# Fitting a nanobody to a cupin surface

A site that mixes carboxylates with aromatic and aliphatic side chains poses a double problem: a binder must cover the nonpolar surface without burying charges unpaired. Here the site belongs to an (S)-ureidoglycine aminohydrolase cupin domain-containing protein from Pseudomonadota, and the binder is a nanobody.

Target sequence: MTNPAHVIAFETNGAPRATRVDDPALVDAPYDSKSWRCFESTDGRALSGIWEAGPHLERCACDYDEMCHILEGQVRLTDAEGAQRVFGPGDSFVVAAGFVGTWENLTHVRKVFFILTAAAI

Starting nanobody: QVQLQESGGGLVQPGGSLRLSCAASGFTFRGGYSYWVRQAPEKGLEWVSTIVGDGGYTYYKDSVKGRFTVSRDNAKNTLYLQMNSLKPEDAAQYYCAKIPRYIPHLADSDSTKKYRGQGTQVTVSS

In silico complex, binder last:
Amino acid sequence: MTNPAHVIAFETNGAPRATRVDDPALVDAPYDSKSWRCFESTDGRALSGIWEAGPHLERCACDYDEMCHILEGQVRLTDAEGAQRVFGPGDSFVVAAGFVGTWENLTHVRKVFFILTAAAI
Amino acid sequence: QVQLQESGGGLVQPGGSLRLSCAASGFTFRGGYSYWVRQAPEKGLEWVSTIVGDGGYTYYKDSVKGRFTVSRDNAKNTLYLQMNSLKPEDAAQYYCAKIPRYIPHLADSDSTKKYRGQGTQVTVSS
Repeated sequence: MTNPAHVIAFETNGAPRATRVDDPALVDAPYDSKSWRCFESTDGRALSGIWEAGPHLERCACDYDEMCHILEGQVRLTDAEGAQRVFGPGDSFVVAAGFVGTWENLTHVRKVFFILTAAAI
Repeated sequence: QVQLQESGGGLVQPGGSLRLSCAASGFTFRGGYSYWVRQAPEKGLEWVSTIVGDGGYTYYKDSVKGRFTVSRDNAKNTLYLQMNSLKPEDAAQYYCAKIPRYIPHLADSDSTKKYRGQGTQVTVSS
């Protein structure tokens, strides 16, 4: 299938990038994730695609911006002062640079993401 | 080659203070995740504090908030941990560590790629 020039469809029918997160700075309990990198900008500062993982709790101190759109499951964001928000299917939000807190998959989660960094990836 | 060297550990009384330093060579502390973990003899590695990004955002384990301060001197390429009001439960081997780049989903991201020093011992005794 040929897309229009400069149009990138997000598809997950290829092999994902599998990642195991087990560093004690990030998690108390290890978890596995899968991602499909559907778009990478030519300057190396943007990455977008599909991500999924089972339940986990990860400590975050973000120096990048990430837009998330939840396709499946429930995610809880907690900031450094304990304020919390849960997002579910159909929700869109940004975790902006400067966020300090935790990201928790309450369930298996599948999301669309778009990450922008100040420096090339 | 990348090297991290911790220093500043020692023996201190409860309520006392110590300042740990971690000098880096072969990379800079600026950017990425720079952090302290500790290990007591009967426990696994425990995360203590993180400083991240060019802006230096900081994050602490709840049990050390208000007592410990992580900071970074980019000119000296050195990470610090100021530890005040030390308690017996803070006694441990302290390690500094670096994850040069961890952004989930990115092509160059590698959650197992990290650097850690040899550690410095903190002993708190009555």

All structures and outcomes here come from prediction, not from an assay. Numbering is sequential along each chain rather than by an antibody scheme.

Initially, the nanobody's CDR1 lies against target Asp23, Ala25 and Leu26, its CDR2 covers target Ala61 and Val100, and its CDR3 reaches target Glu58, Tyr64 and Glu66.

## Mutant 1

Changing tyrosine 59 to leucine, proline 104 to arginine and lysine 114 to threonine makes the modelled interaction stronger. Where proline only rested on target Tyr64, Arg104 hydrogen-bonds to it through the backbone, lies along Glu58, Cys60 and Trp103, and forms a salt bridge with Glu66. That pairing plausibly outweighs repulsion from target Lys111.

Leu59 keeps contact with target Val100, and Thr114 replaces a salt bridge to target Asp23 with a hydrogen bond. The three changes share the credit and enter the running best.

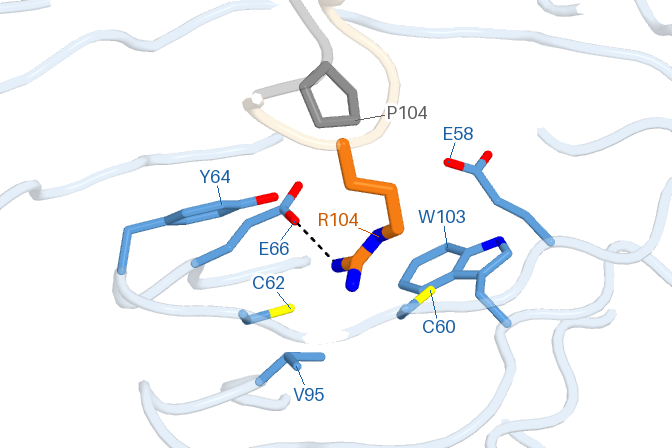
Proline 104 (gray) to arginine (orange), with target residues in blue, including Glu58, Tyr64, Glu66 and Trp103. These views use one predicted model apiece and draw its polar contacts as dashes; the description keeps to bonds found in a majority of the models.

## Mutant 2

Valine 52 to alanine with glycine 55 to glutamate leaves computed binding about the same. The shortened residue 52 only grazes target Ala61, and position 55 has no lasting partner in either form. Backbone hydrogen bonds to target Arg37 and Thr19 disappear at no evident net cost. Neither change is kept.

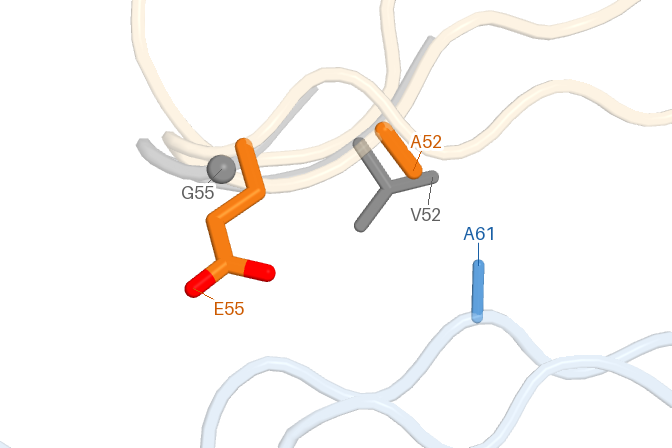
Valine 52 to alanine and glycine 55 to glutamate, with target Ala61.

## Mutant 3

With valine 52 to glutamate and leucine 106 to tyrosine, the nanobody is predicted to bind worse. Glu52 still touches target Ala61, whose methyl group offers a charge nothing. Tyr106 retains packing with target Arg37 and Leu47 but loses Phe113, Ile115 and the backbone hydrogen bond to Arg37. Either change could be responsible, and both are dropped.

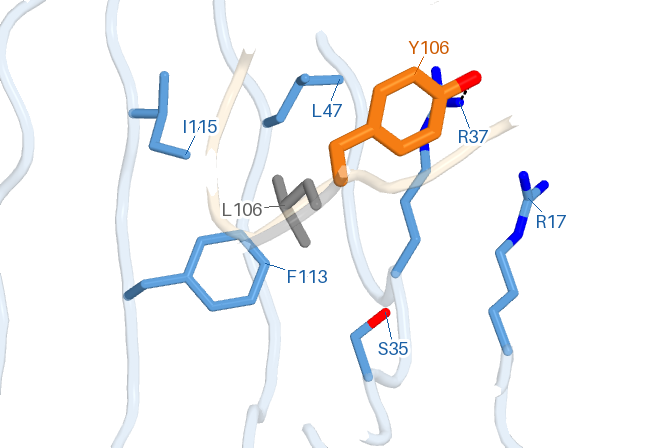
Leucine 106 to tyrosine, with target Arg37, Leu47, Phe113 and Ile115.

## Mutant 4

Valine 52 to isoleucine and leucine 59 to lysine send computed binding sharply down. The mutant cannot be placed reliably on the target, so its contacts are unknown. Leu59 had covered target Ala61 and Val100, and a charge may suit that nonpolar patch poorly, though crowding by Ile52 is also possible. The running best stands.

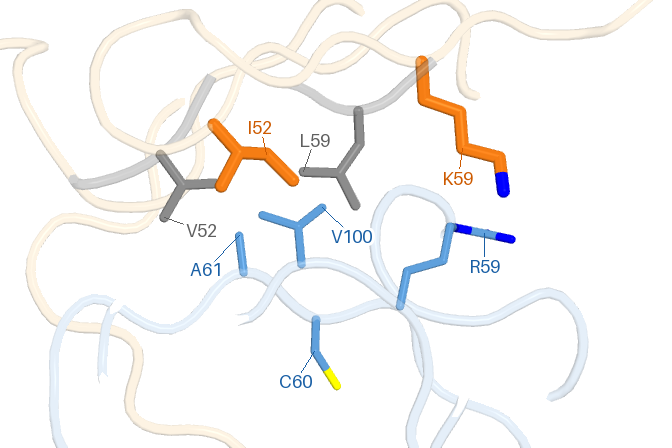
Leucine 59 to lysine and valine 52 to isoleucine, with target Ala61 and Val100.

## Mutant 5

On changing tyrosine 35 to asparagine and tyrosine 57 to histidine, the modelled interaction gets weaker. Asn35 still meets target Ala25 but no longer packs against or hydrogen-bonds to Asp23. His57 preserves the contacts with target Gly98 and Val100. Smaller, more polar side chains may cover these surfaces less well, and the pair is discarded.

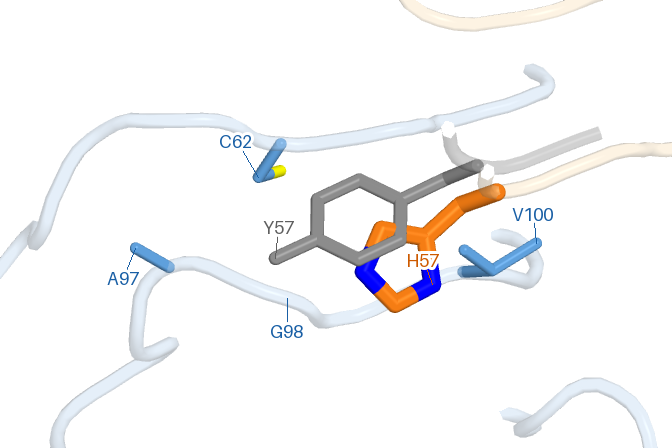
Tyrosine 57 to histidine, with target Gly98 and Val100.

## Mutant 6

Arginine 101 to phenylalanine and arginine 104 to isoleucine lower computed binding. Phe101 loses the contact with target Ile121. Ile104 keeps arginine's packing and backbone hydrogen bond but cannot pair with target Glu66, which suggests that nonpolar bulk alone is insufficient here. Both arginines stay.

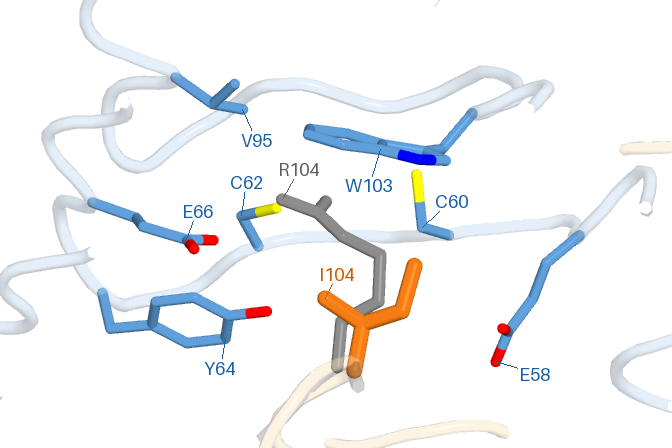
Arginine 104 to isoleucine, with target Glu58, Cys60, Tyr64, Glu66 and Trp103.

## Mutant 7

The mutant combining tyrosine 33 to alanine and valine 52 to alanine is predicted to bind better. Ala33 gives up packing on target Leu26 and a hydrogen bond to the Ala61 backbone, and both alanines merely brush the target.

Meanwhile, binder Tyr35, Val37 and Leu45 gain contacts with target Leu26, Ala25 and Pro24, respectively, although Tyr35 loses its bond to Asp23. Removing bulk may let this face settle more comfortably. Both alanines are carried forward.

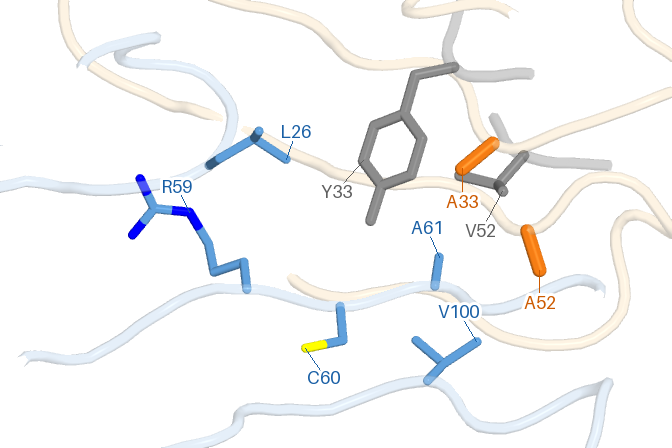
Tyrosine 33 to alanine and valine 52 to alanine, with target Leu26, Ala61 and Val100.

## Mutant 8

With phenylalanine 29 to leucine and isoleucine 99 to arginine, computed binding goes up. Arg99 preserves isoleucine's contact with target Leu26 and adds a salt bridge to Asp23, fitting its combination of hydrocarbon stem and charged tip. Position 29 has no stable contact before or after, so the bridge is the likelier explanation, though it is not tested alone. Both changes join the running best.

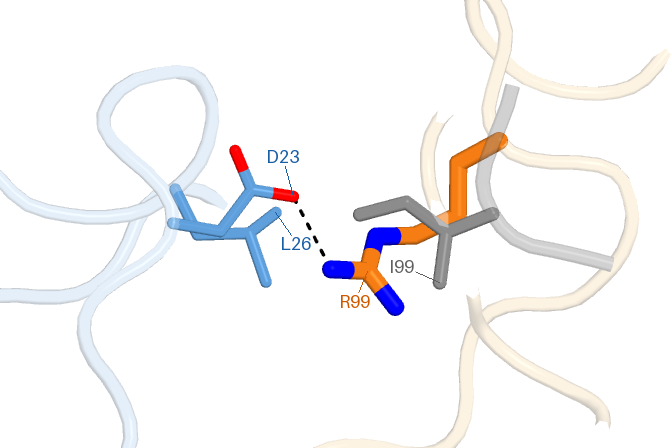
Isoleucine 99 to arginine, with target Asp23 and Leu26.

## Mutant 9

Glycine 55 to glutamate and aspartate 110 to proline strengthen the modelled interaction. Neither position engages the target consistently, so the contacts do not explain the gain. Proline might stiffen CDR3, but that is conjecture. Both changes are kept.

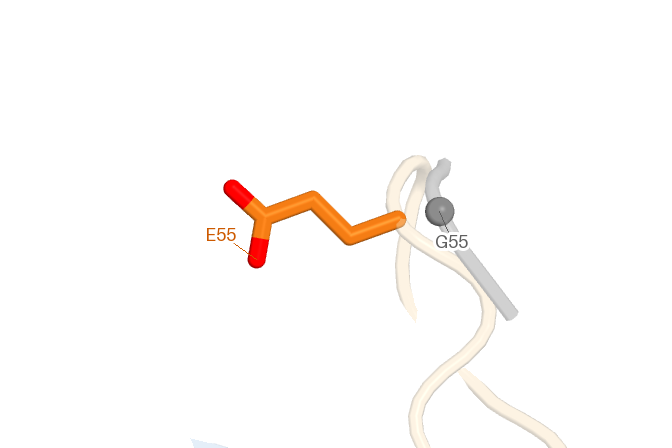
Glycine 55 to glutamate, with no target residue near enough to draw.

## Mutant 10

Changing tyrosine 102 to isoleucine and arginine 104 to valine brings computed binding down. Tyr102 had spanned target Leu26, Glu58 and Cys60 through Cys62, hydrogen-bonding to Glu58; isoleucine reaches only Leu26.

In the running best, Arg104 now pairs with target Glu58 and hydrogen-bonds to His56, and valine can do neither. Stripping two polar partners from one carboxylate is a plausible cost, and the mutant is set aside.

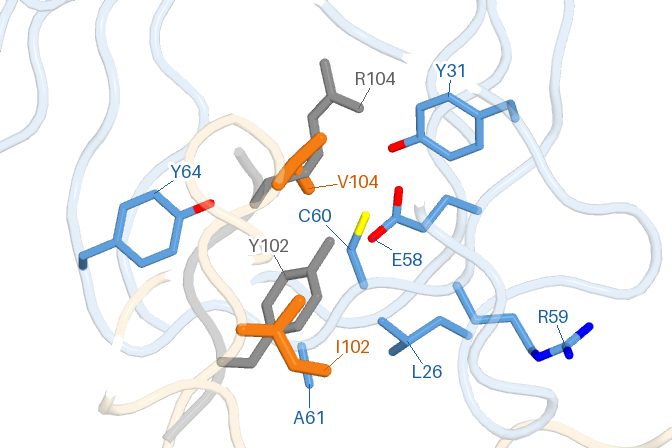
Arginine 104 to valine and tyrosine 102 to isoleucine, with target Leu26, Glu58 and Cys60.

## Mutant 11

Histidine 105 to glycine and threonine 114 to arginine yield a nanobody predicted to bind worse. Without the imidazole, packing on target Trp51 and the hydrogen bond to Glu66 vanish. Arg114 loses threonine's bond to target Asp23 and finds no replacement. A new salt bridge from binder Arg101 to target Asp63 apparently fails to compensate, and neither change survives.

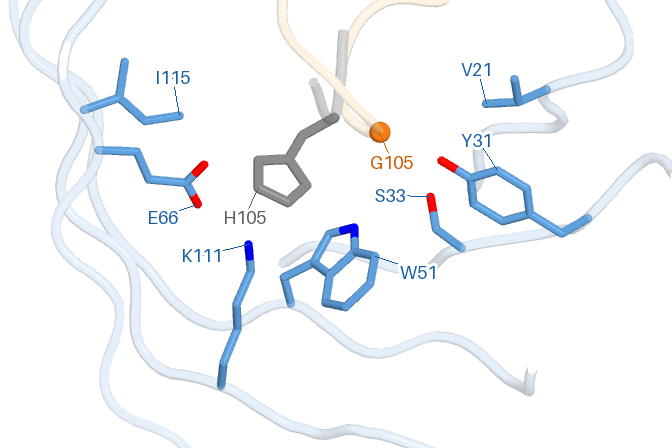
Histidine 105 to glycine, with target Ser33, Trp51 and Glu66.

## Mutant 12

With arginine 99 to histidine and arginine 101 to tryptophan, the modelled interaction gets much weaker. His99, shorter and mostly neutral, touches target Leu26 but loses the Asp23 salt bridge. Trp101 leans on target Ile121 in place of hydrogen bonds to Thr117 and the backbone of Ala119 and Ala120. Binder Tyr102 also loses some packing, so the damage may spread along the loop. The running best is unchanged.

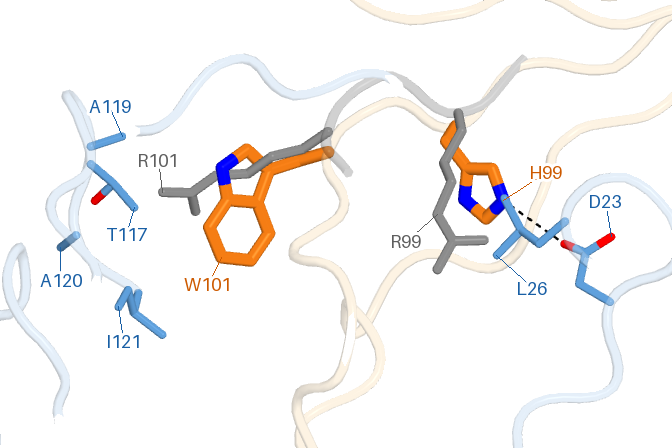
Arginine 101 to tryptophan and arginine 99 to histidine, with target Asp23, Leu26, Thr117 and Ile121.

## Mutant 13

Arginine 99 to phenylalanine and tyrosine 102 to glutamate cause a large fall in computed binding. Phe99 lies against target Asp23 without balancing its charge. Glu102 abandons tyrosine's broad contacts and sits beside target Asp63, where repulsion is likely. Both seem poorly matched to an acidic surface, and neither is retained.

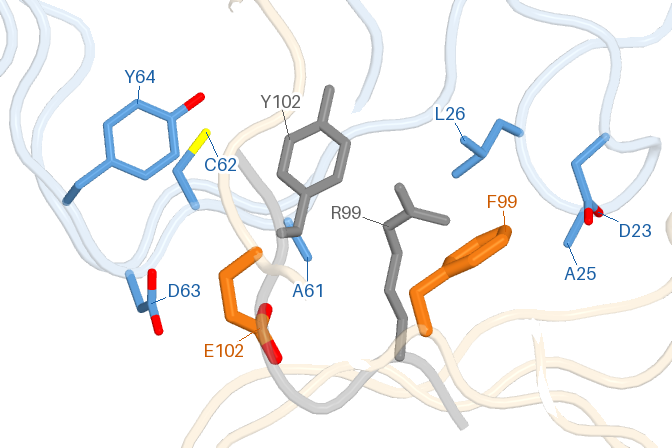
Tyrosine 102 to glutamate and arginine 99 to phenylalanine, with target Asp23, Leu26 and Asp63.

## Mutant 14

Together, tyrosine 57 to glutamine, isoleucine 103 to tryptophan and arginine 104 to histidine weaken the modelled interaction. Gln57 loses target Ala80, while Trp103 adds contact with target Ile121. His104 reduces the salt bridge with target Glu58 to a hydrogen bond, and binder His105 loses its bond to target Glu66. Poorer pairing of these carboxylates may outweigh the added packing. All three changes are dropped.

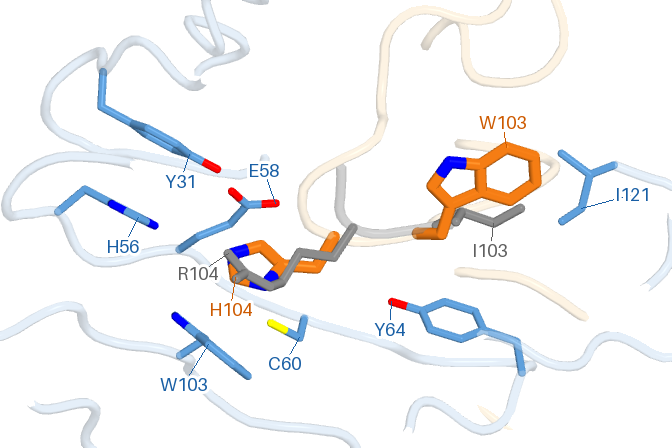
Arginine 104 to histidine and isoleucine 103 to tryptophan, with target His56, Glu58, Tyr64 and Ile121.

## Mutant 15

After changing tyrosine 57 to tryptophan and arginine 101 to methionine, computed binding goes down. Trp57 stays on target Val100 and trades Ala80 for Gly98. Met101 still touches target Ala119, but its side chain cannot donate arginine's hydrogen bonds, which may account for the decline. Neither change is adopted.

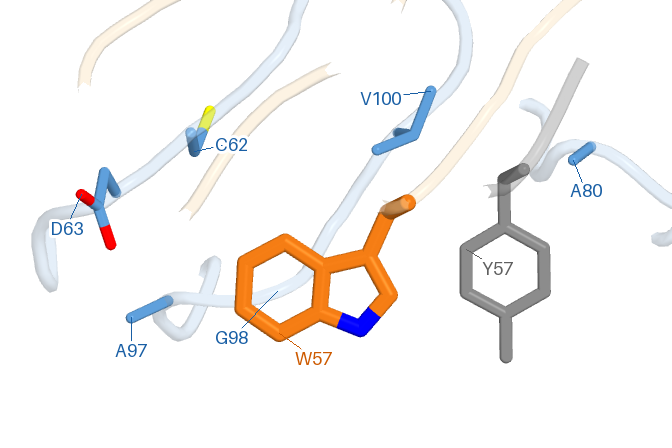
Tyrosine 57 to tryptophan, with target Ala80, Gly98 and Val100.

## What this target wants

The best design overall is mutant 9, which includes the changes from mutants 1, 7 and 8 and is predicted to bind far better than the start.

Final nanobody: QVQLQESGGGLVQPGGSLRLSCAASGFTLRGGASYWVRQAPEKGLEWVSTIAGDEGYTLYKDSVKGRFTVSRDNAKNTLYLQMNSLKPEDAAQYYCAKRPRYIRHLADSPSTKTYRGQGTQVTVSS

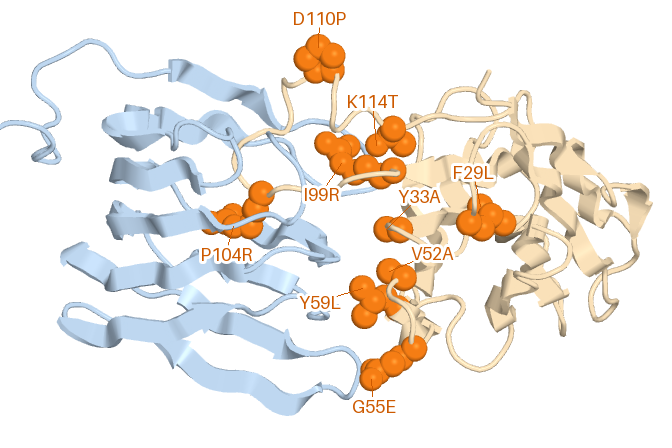
The final complex, with the target pale blue, the binder pale orange and side chains that differ from the start as orange spheres.

The predictions favor a CDR3 that supplies packing and polar partners together. Arg99 pairs with target Asp23, Tyr102 and Arg104 share target Glu58, His105 bonds to target Glu66, and Arg101 donates hydrogen bonds to the target's C-terminal segment. Around this core, they favor Tyr57 and Leu59 over target Val100, with small side chains at binder positions 33 and 52.

Because the changes come in groups, each preference is an inference. The pattern argues against replacing the CDR3 arginines with neutral residues, however well they pack, against removing the rings at binder positions 102 and 105, and against placing charge on the target's Ala61 and Val100 patch or a carboxylate beside its Asp63.